Editing a minibinder against a fimbrial protein

The target is a fimbrial protein from Enterobacterales.

Target sequence: MFAFKNTKQFVRGAAGCFLLLFMGCHPSWAGIQVSPMTVSLDTHNQYVSSIKVLSDSQETQYIKVDIKKIENPGSPEQKEVDLIDKAGAIIASPQRFILPAGGSHVVRLLSDGIPSTEGVWRVYVYSVGDNDQDEASKGSDAKIAINIHWGALVYNEPEKPQPQLSFNPVTGLLTNTGNTRIFITRYGFCHATENCHWQHLDYAIYPNTAKRLNIEGGRKGNTLLIESRKNNSAPEYTKVEF

Starting binder: MKEREITIDILQEQDWIKFEVRAKDKKEGKAENETLYYYRGKFEYVGELGSFKEFRGLEKMFVEMAKRVEEKR

Modelled complex:
């Protein structure tokens, strides 16, 4: 009987249509892709780097690049300012370009002066012009325009990084007194340097900023051990006696 | 002709992704701002997010954006 042939054809056809329908349920909405989203300008790359902008659109796009300074990074007073002529600024080039459908473009990043203390900058990348191809209804009375601005984080590093931490055991405030950010992985109360009760933090503390640690486990005879590192270096330990 | 404009800043931060959403109604001139944080697969909200009715319709978009940023770190 012909059930073998007809059954295979029906099953394959139905499964294929079903899979194609599911693959079509995830529309693209961004218009561009920006990579990487974090850049450091330092002695390793000779203070020159780049980000890549990829088109996800079937339309030609006009791309703009804006630069802002991040002031008081990692603090409640953190804000972005439009400041021209800041010492230790960065340069992004080009700041405007045409991005063809499916194309890509590089934005070069350069230090415009090596700072004595780490500078933190925002590089915005976005398509200018109104994008009506979003999921908003075409021809609808209540059209919605959606604009995406990608904000990469850019560091302009000192030539001689000098990481330094200071801790106040009364307040629990950990302060970065150095000139570069320090990544705190964990901290804990220990007997000397053993039997530690670790808390993971995974926090970058910036120069001239402070982070309050939980010191409720602190008591006379205990040691607070703070595990930190700079980039991919081996962990370093700051030891505080209570 | 667009009557409502939503701008979304997708900002890489030290340990999280910050979304700053600005909604502008051209007819009324009103502007509203909301901030979301994405950290380790979870969104954390700041302020009165419920006042952004358009945000509920954009939830899938925010998830997809966060995944793209995480892939490109």
């Amino acid at each position: 009987m012909f059930a073998f042939k007809n059954t295979k054809q029906f099953v394959r056809g139905a499964a294929g249509c079903f899979l194609l329908l599911f693959m079509g349920c995830h529309p693209s909405w961004a218009g561009i892709q920006v990579s990487p989203m974090t850049v450091s300008l330092d002695t390793h790359n000779q203070y020159v780097s780049s980000i890549k902008v990829l088109s996800d659109s079937q339309e030609t796009q006009y791309i703009k690049v804006d630069i802002k300074k991040i002031e008081n990074p990692g603090s409640p007073e953190q804000k972005e300012v439009d400041l021209i002529d800041k010492a230790g600024a960065i340069i992004a080039s080009p700041q405007r370009f045409i991005l063809p459908a499916g194309g890509s473009h590089v934005v070069r990043l350069l230090s415009d002066g090596i700072p004595s203390t780490e500078g933190v900058w925002r590089v915005y990348v976005y398509s200018v012009g109104d994008n009506d191809q979003d999921e908003a209804s075409k021809g609808s009375d209540a059209k919605i325009a959606i604009n995406i601005h990608w904000g990469a984080l850019v560091y302009n590093e000192p030539e001689k990084p000098q990481p330094q931490l200071s801790f106040n055991p009364v307040t629990g405030l950990l302060t970065n007194t150095g000139n570069t950010r320090i990544f705190i992985t964990r901290y804990g109360f220990c007997h000397a340097t053993e039997n530690c009760h670790w808390q993971h933090l995974d926090y970058a503390i910036y120069p001239n900023t402070a982070k309050r640690l939980n010191i409720e486990g602190g008591r006379k005879g205990n040691t607070l051990l703070i595990e930190s590192r700079k980039n991919n270096s081996a962990p370093e330990y700051t030891k505080v006696e209570f | 002709m667009k009557e409502r404009e939503i701008t979304i800043d997708i900002l890489q931060e030290q340990d999280w992704i910050k979304f700053e959403v600005r909604a502008k109604d051209k007819k009324e001139g009103k502007a509203e701002n909301e901030t979301l944080y994405y950290y380790r697969g979870k969104f954390e909200y700041v302020g009165e997010l419920g006042s952004f009715k358009e945000f509920r319709g954009l939830e899938k978009m925010f998830v997809e954006m966060a995944k793209r940023v995480e892939e490109k770190r």

All structures and binding effects here are model predictions, not experimental findings.

The first variant combined K2D and E3H in the binder's first strand, where K2 grazed the target's D132 and K143, and E3 grazed K143. Carrying these edits, the binder was predicted to bind about as well as the starting design, which remained the incumbent. H3 rested against the target's K143, while D2 only brushed A142 and K143. This end of the strand seemed to contribute little through its charges.

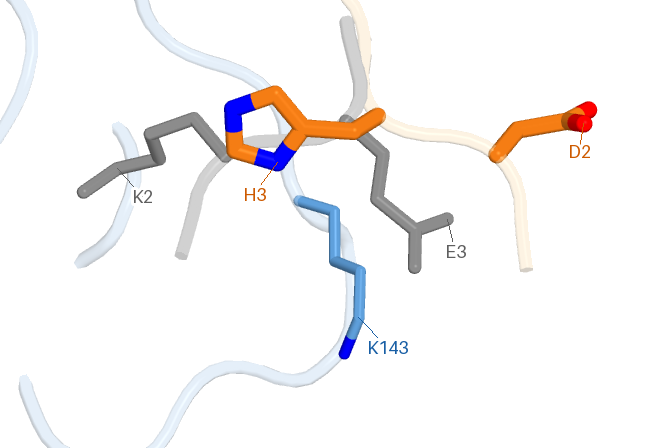
K2D and E3H near the target's K143, with the old binder overlaid on the new pose, old side chains gray, new ones orange and target residues blue. In every panel, a dashed line is a polar contact in that particular model; the text counts only contacts that most of the models share.

Next came R68D and R73E. R68, in the binder's helix, formed a salt bridge with the target's D56, and R73, just past the helix, brushed the target's P36. According to the structural model, the pair left binding essentially unaffected, and it was not kept. The binder repositioned, D68 made no lasting contact, and E73 hydrogen-bonded to the backbone of the target's M37. Either the bridge was dispensable here or the new bond offset its loss.

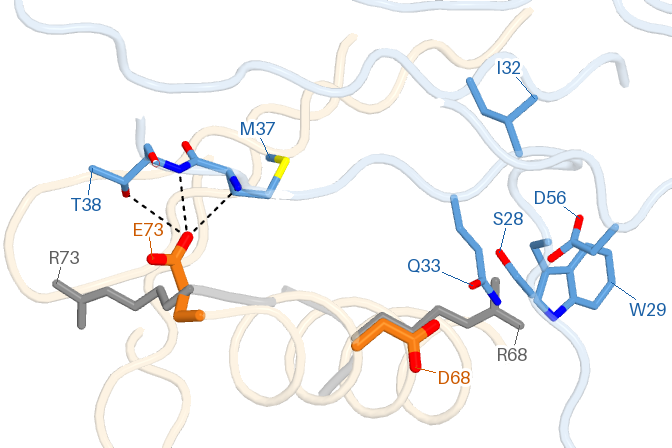
R68D and R73E, with target residues including Q33, M37, T38 and D56.

D9E lengthened a strand residue that skimmed the target's Y124 and H149, while E64K reversed a helix charge lying against the target's W29. Predicted affinity stayed near the incumbent's, and neither edit was adopted. E9 reached the target's Y124 and K64 lost its contact. The binder's M65 and R68 picked up the target's W150 and Q33, respectively, while I8 lost the target's I148, so gains and losses may have cancelled.

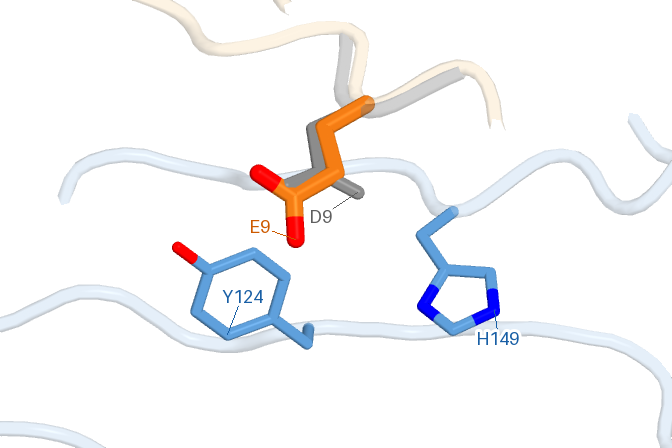
D9E with the target's Y124 and H149, the old binder overlaid on the new pose.

Consider R4Y with R68Q. The binder's R4 made backbone hydrogen bonds to the target's K143 and A145, and R68 bridged to D56. The pair made no real difference to predicted binding and was set aside. Y4 kept the backbone bonds and leaned on the target's A142 and I144, while Q68 lay against Q33. Again the salt bridge looked expendable in this design.

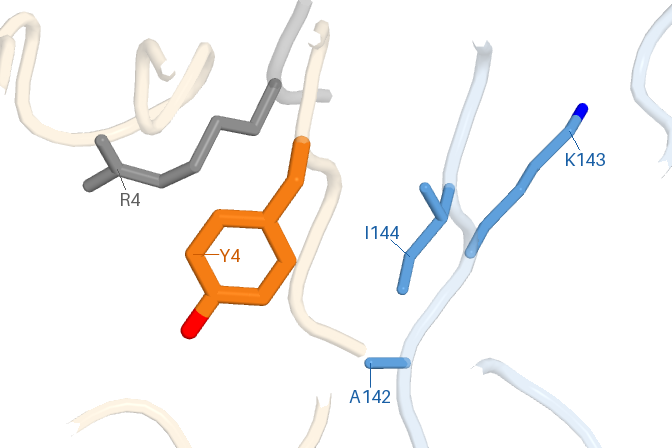
R4Y with the target's A142, K143 and I144.

G57R and K72N both altered the helix. G57 had no regular partner on the target, while K72 touched the target's S35 and shared a backbone hydrogen bond with M37. Once these edits were made, the modelled interaction was strengthened, and this variant became the incumbent. R57 made no stable contact and N72 kept the lysine's partners, but the binder settled differently, with R68 gaining the target's Q33 and I8 losing I148. These contacts do not explain the gain. Replacing a flexible glycine may have steadied the helix, though neither edit was tested alone.

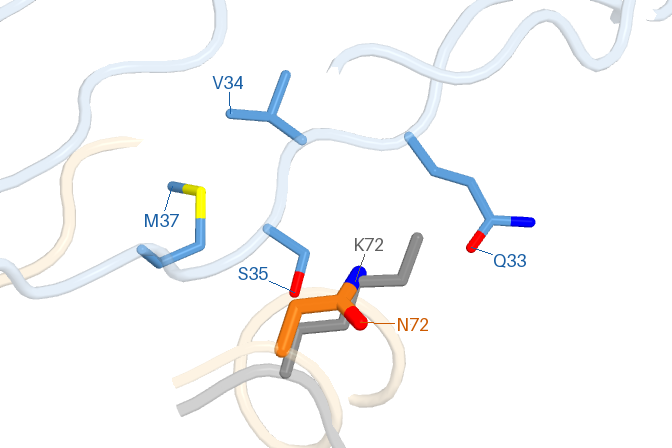
K72N with the target's Q33, V34, S35 and M37.

The next variant paired L11Y with D15N. The strand residue L11 sat against the target's R122 and Y124, and D15, in the following loop, against the target's F183. With both edits, the binder was predicted to be severely impaired relative to the incumbent, and they were dropped. Y11 touched the target's R122 and G151, and N15 bonded to the backbone of D202. The binder's Q12 lost the target's M37 and L153 and its backbone bond to G151, suggesting that this end of the strand had loosened.

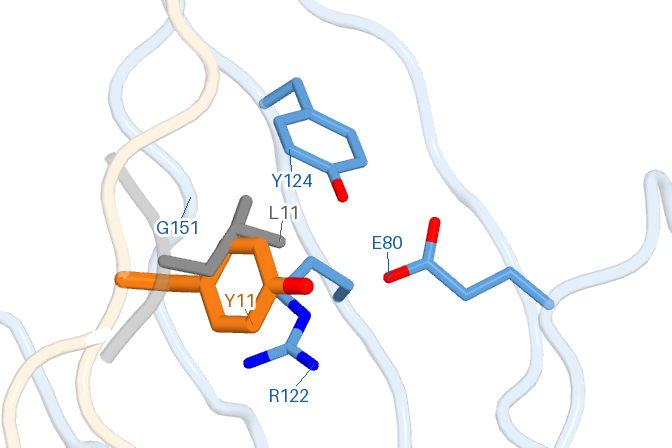
L11Y with the target's E80, R122, Y124 and G151.

E13R and R73W followed. The binder's E13 hydrogen-bonded to the target's Q78 and formed a salt bridge with R122, while R73 now made backbone bonds to the target's M37 and T38. The model predicted a large decrease in binding, so the incumbent stood. R13 only grazed the target's R122, and W73 only grazed P36. Putting a positive charge beside an arginine plausibly hurt, but so might losing the bonds at the binder's tail.

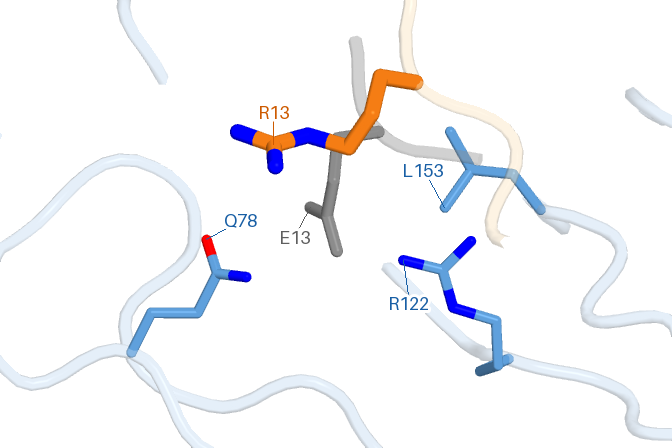
E13R with the target's Q78, R122 and L153.

I8V trimmed a strand residue whose backbone paired with the target's N147 and H149. Alongside it, Q14I replaced a loop residue that hydrogen-bonded to the target's Y155 and R181 and touched A204. Predicted affinity was roughly retained, and the incumbent stayed. V8 preserved the pairing and touched the target's I148, as might suit another branched, strand-friendly residue. I14 kept only the target's A204, so the lost hydrogen bonds were apparently minor or compensated.

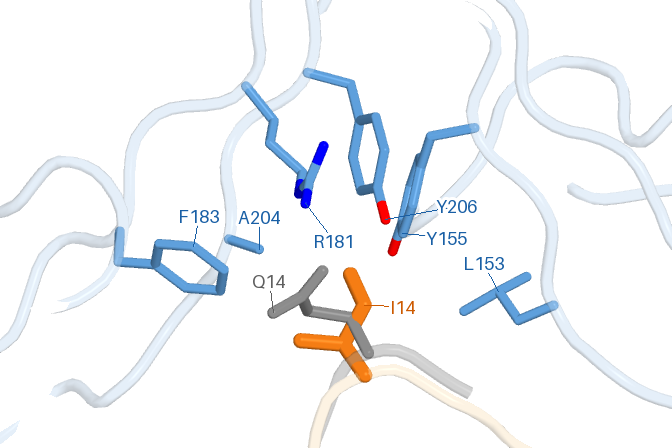
Q14I with target residues including Y155, R181 and A204.

Now take E5S and L58I. The binder's E5 hydrogen-bonded to the target's N147, and L58, in the helix, lightly touched the target's I146. The pair hurt predicted binding and was discarded. S5 only skimmed the target's A145 and N147, and I58 had no persistent contact. Serine was probably too short to keep the bond, although isoleucine, which suits helices less well than leucine, could share the blame.

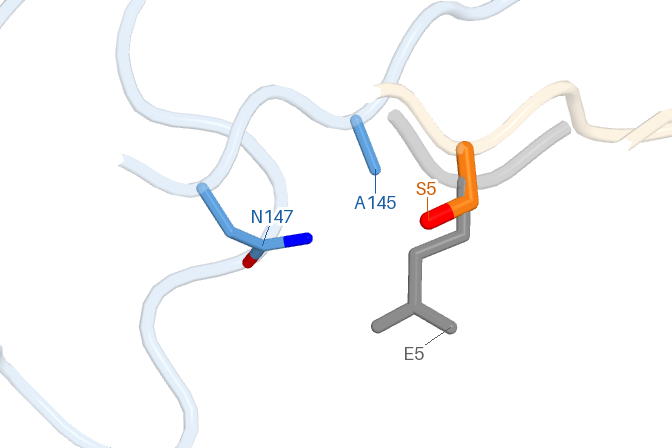
E5S with the target's A145 and N147.

L11Y returned, this time with Q12P. L11 lay against the target's R122 and Y124, while Q12 touched M37 and L153 and bonded through its backbone to R122 and G151. With these edits made, the predicted interaction grew stronger, and the variant became the incumbent. Y11 covered the target's R122, Y124 and G151, and P12 kept only M37. The binder's Q14 traded its bonds to the target's Y155 and R181 for contact with Y203 and a bond to the A204 backbone, and L58 settled against I146. Proline cannot donate a backbone hydrogen bond, but its rigidity may have shaped the strand's end to suit the tyrosine. The effect of L11Y evidently depended on its partner edit.

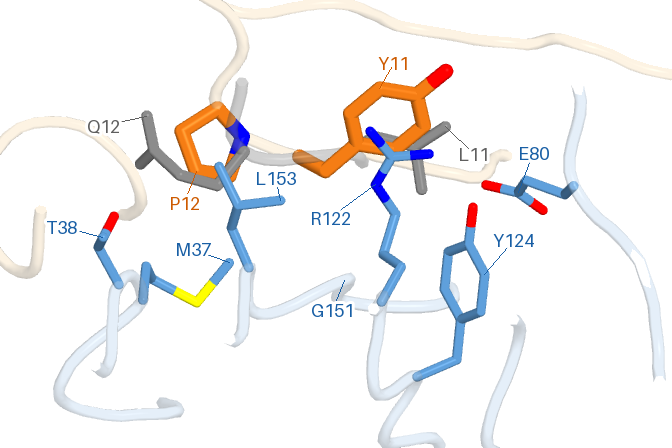
Q12P and L11Y with target residues including M37, R122, Y124 and G151.

R4Y was then tried with I10A. The binder's R4 paired with the backbone of the target's K143 and A145, while I10 paired with H149 and G151 and rested on W150. Carrying these edits, the binder was predicted to bind far more weakly, and the incumbent held. The strand slipped two residues along the target, so that Y4 paired with the target's A145 and N147 and A10 kept only a backbone bond to R122. Isoleucine's bulk may have helped fix the strand's register, meaning which residues face each other.

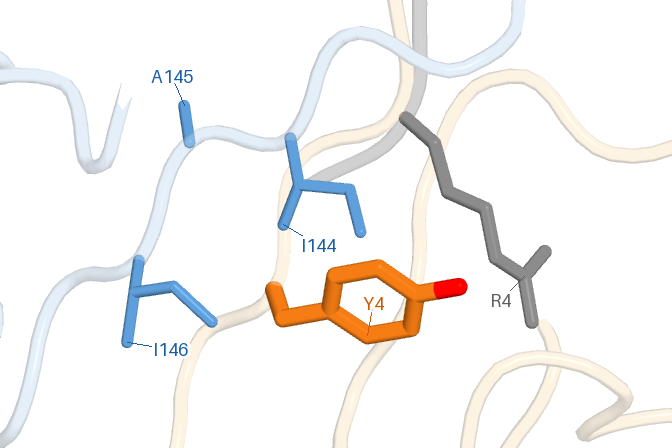
R4Y with the target's I144, A145 and I146, the old binder overlaid on the new pose.

Another variant joined R4Y to K2I. K2 brushed the target's A142 and K143, and R4 paired with K143 and A145. According to the model, binding fell sharply, and the edits were rejected. The same slip appeared with I10 intact: I2 took over the target's K143 and A145, and Y4 moved to A145 and N147, lying against I144 and I146. Hydrophobic residues here may have made a competing register attractive. R4Y had been tolerated with R68Q in the starting design, so any harm from it seemed to depend on context.

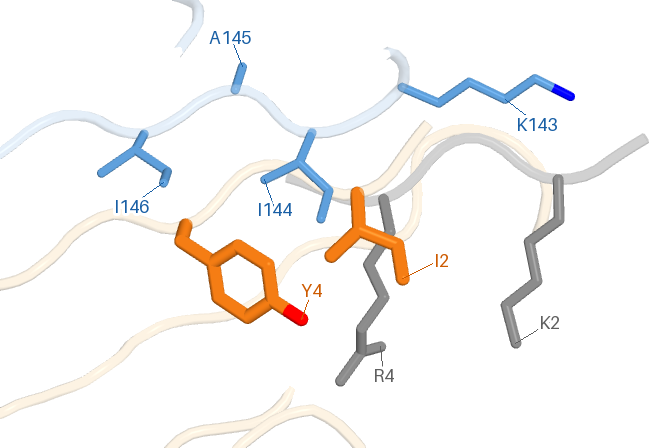
R4Y and K2I with the target's K143, I144, A145 and I146, the old binder overlaid on the new pose.

P12S and E64Y came next. The binder's P12 touched the target's M37, while E64 lay against P27 and W29 and hydrogen-bonded to W29. Predicted affinity was greatly diminished versus the incumbent, which was retained. The binder moved, S12 made only glancing contacts, and Q14 lost the target's Y203 and A204. Y64 touched the target's P27, W29 and A30 without the hydrogen bond. Since position 64 had earlier tolerated lysine, losing proline's rigidity is an appealing explanation, though the tyrosine cannot be cleared.

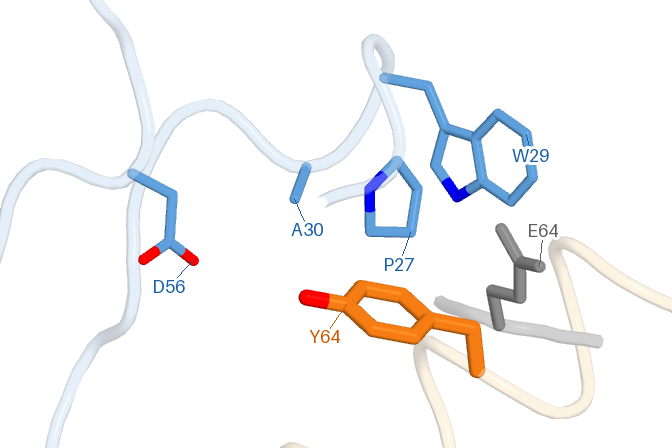
E64Y with the target's P27, W29, A30 and D56.

Consider E5Y with I10W. E5 bonded to the target's N147, and I10 paired with H149 and G151 beside W150. These edits badly hurt predicted binding and were not kept. The strand slid again, with the binder's I6 pairing with the target's H149 and R4 losing its backbone partners. Y5 lay on the target's N147 and H149, while W10 reached M37, T38 and R122. Tryptophan may have been too large for isoleucine's place, and the bond from E5 was lost as well.

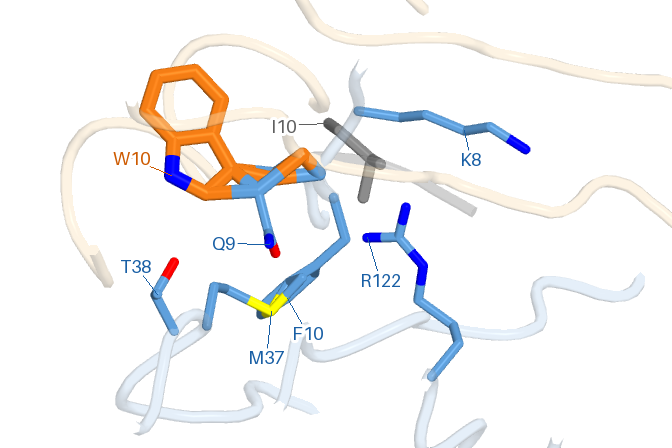
I10W with target residues including M37, T38 and R122, the old binder overlaid on the new pose.

D15N was revisited with N33R. D15 now grazed the target's D202, and N33, in the binder's third strand, had no consistent target contact. Once both edits were made, the modelled interaction was about as strong as before, and the incumbent remained. N15 bonded to the backbone of the target's D202, and R33 stayed out of the interface. This suggested that D15N was not harmful in itself, despite its earlier showing with L11Y.

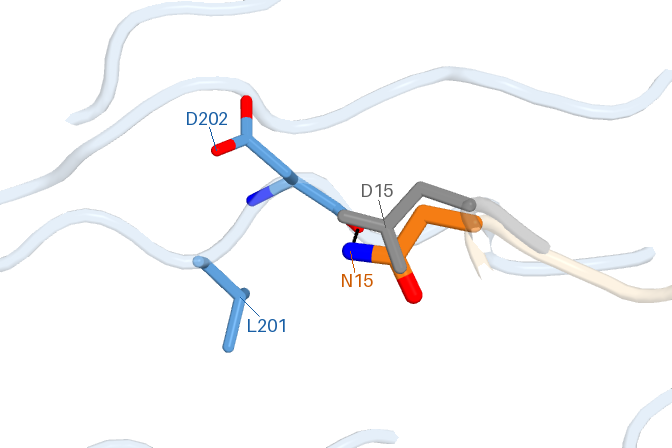
D15N with the target's L201 and D202.

I8Y and I10A changed the middle of the binder's first strand, where I8 paired with the target's N147 and H149, and I10 paired with H149 and G151 and touched W150. Carrying them, the binder was heavily impaired in predicted binding, so they were dropped. This time the register held, and A10 still touched the target's W150. Y8 lay against the target's I146, which the binder's L58 and M61 both lost, while D9 lost its bond to the target's H149. The tyrosine may have crowded out the helix, while alanine offered less surface to bury.

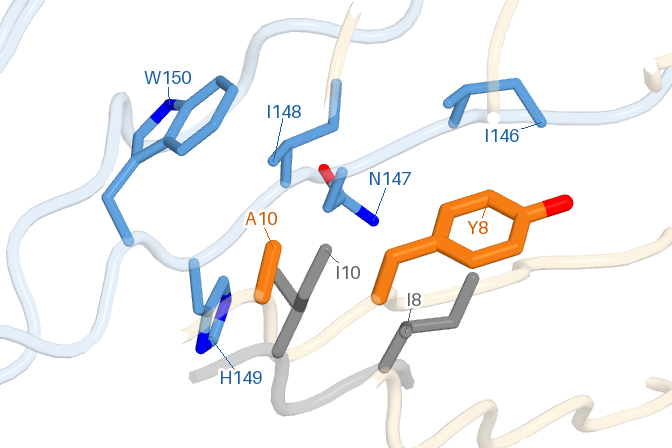
I10A and I8Y with the target's I146, N147, I148, H149 and W150.

D15N was also paired with R68I. D15 brushed the target's D202, while R68 bridged to D56, bonded to the I32 backbone and touched Q33 and W150. The model predicted weaker binding, and the incumbent stayed. I68 touched the target's P27 and W150 but made no polar bonds. N15 touched the target's F183 and bonded to D202, while Q14 lost Y203 and A204. Because D15N had just been tolerated, R68I was the likelier cause. Arginine, replaceable in the starting design, may have mattered more with its wider contacts here.

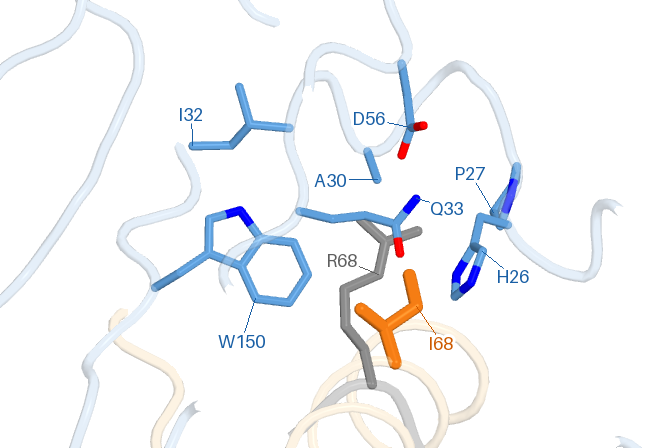
R68I with target residues including P27, I32, Q33, D56 and W150.

The best design overall carried L11Y, Q12P, G57R and K72N. It was predicted to bind better than the start, with a confidently modelled interface.

Final binder: MKEREITIDIYPEQDWIKFEVRAKDKKEGKAENETLYYYRGKFEYVGELGSFKEFRRLEKMFVEMAKRVEENR

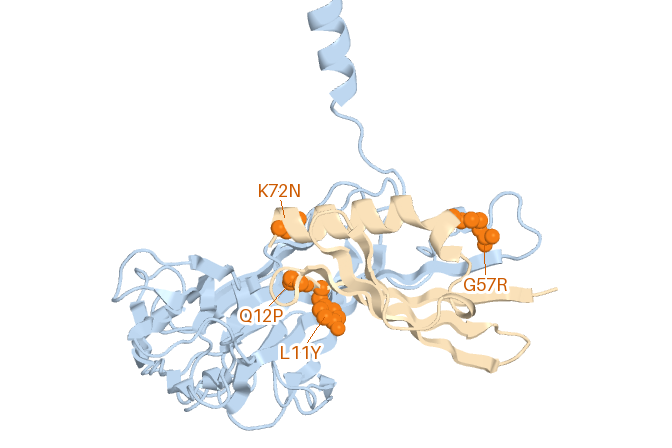
The final complex, with the target pale blue, the binder pale orange and side chains that differ from the start as orange spheres.

The predictions favor a binder strand whose positions 4, 6, 8 and 10 pair in a fixed register with the target's backbone from K143 to G151. On that strand they favor glutamate at 5 for the target's N147, isoleucine or valine at 8, and isoleucine at 10 against the target's W150. At its end, they favor tyrosine at 11 together with proline at 12, facing the target's R122, Y124 and M37, and then glutamate at 13 near the target's Q78.

On the binder's helix, the favored design sets hydrophobic L58, M61, M65 and V69 against the target's W29, M37, I146, I148 and W150. Polar E64, R68 and N72 bond to the target's W29, D56 and S35, respectively, and R57 accompanies them without a direct contact.

The predictions disfavor hydrophobic residues at binder positions 2 and 4 together, serine at 5 or 12, aromatics at 5 or 8, a much smaller or larger residue at 10, a positive charge at 13 and isoleucine at 68. Since every edit came with a partner, each of these preferences is an inference from combinations.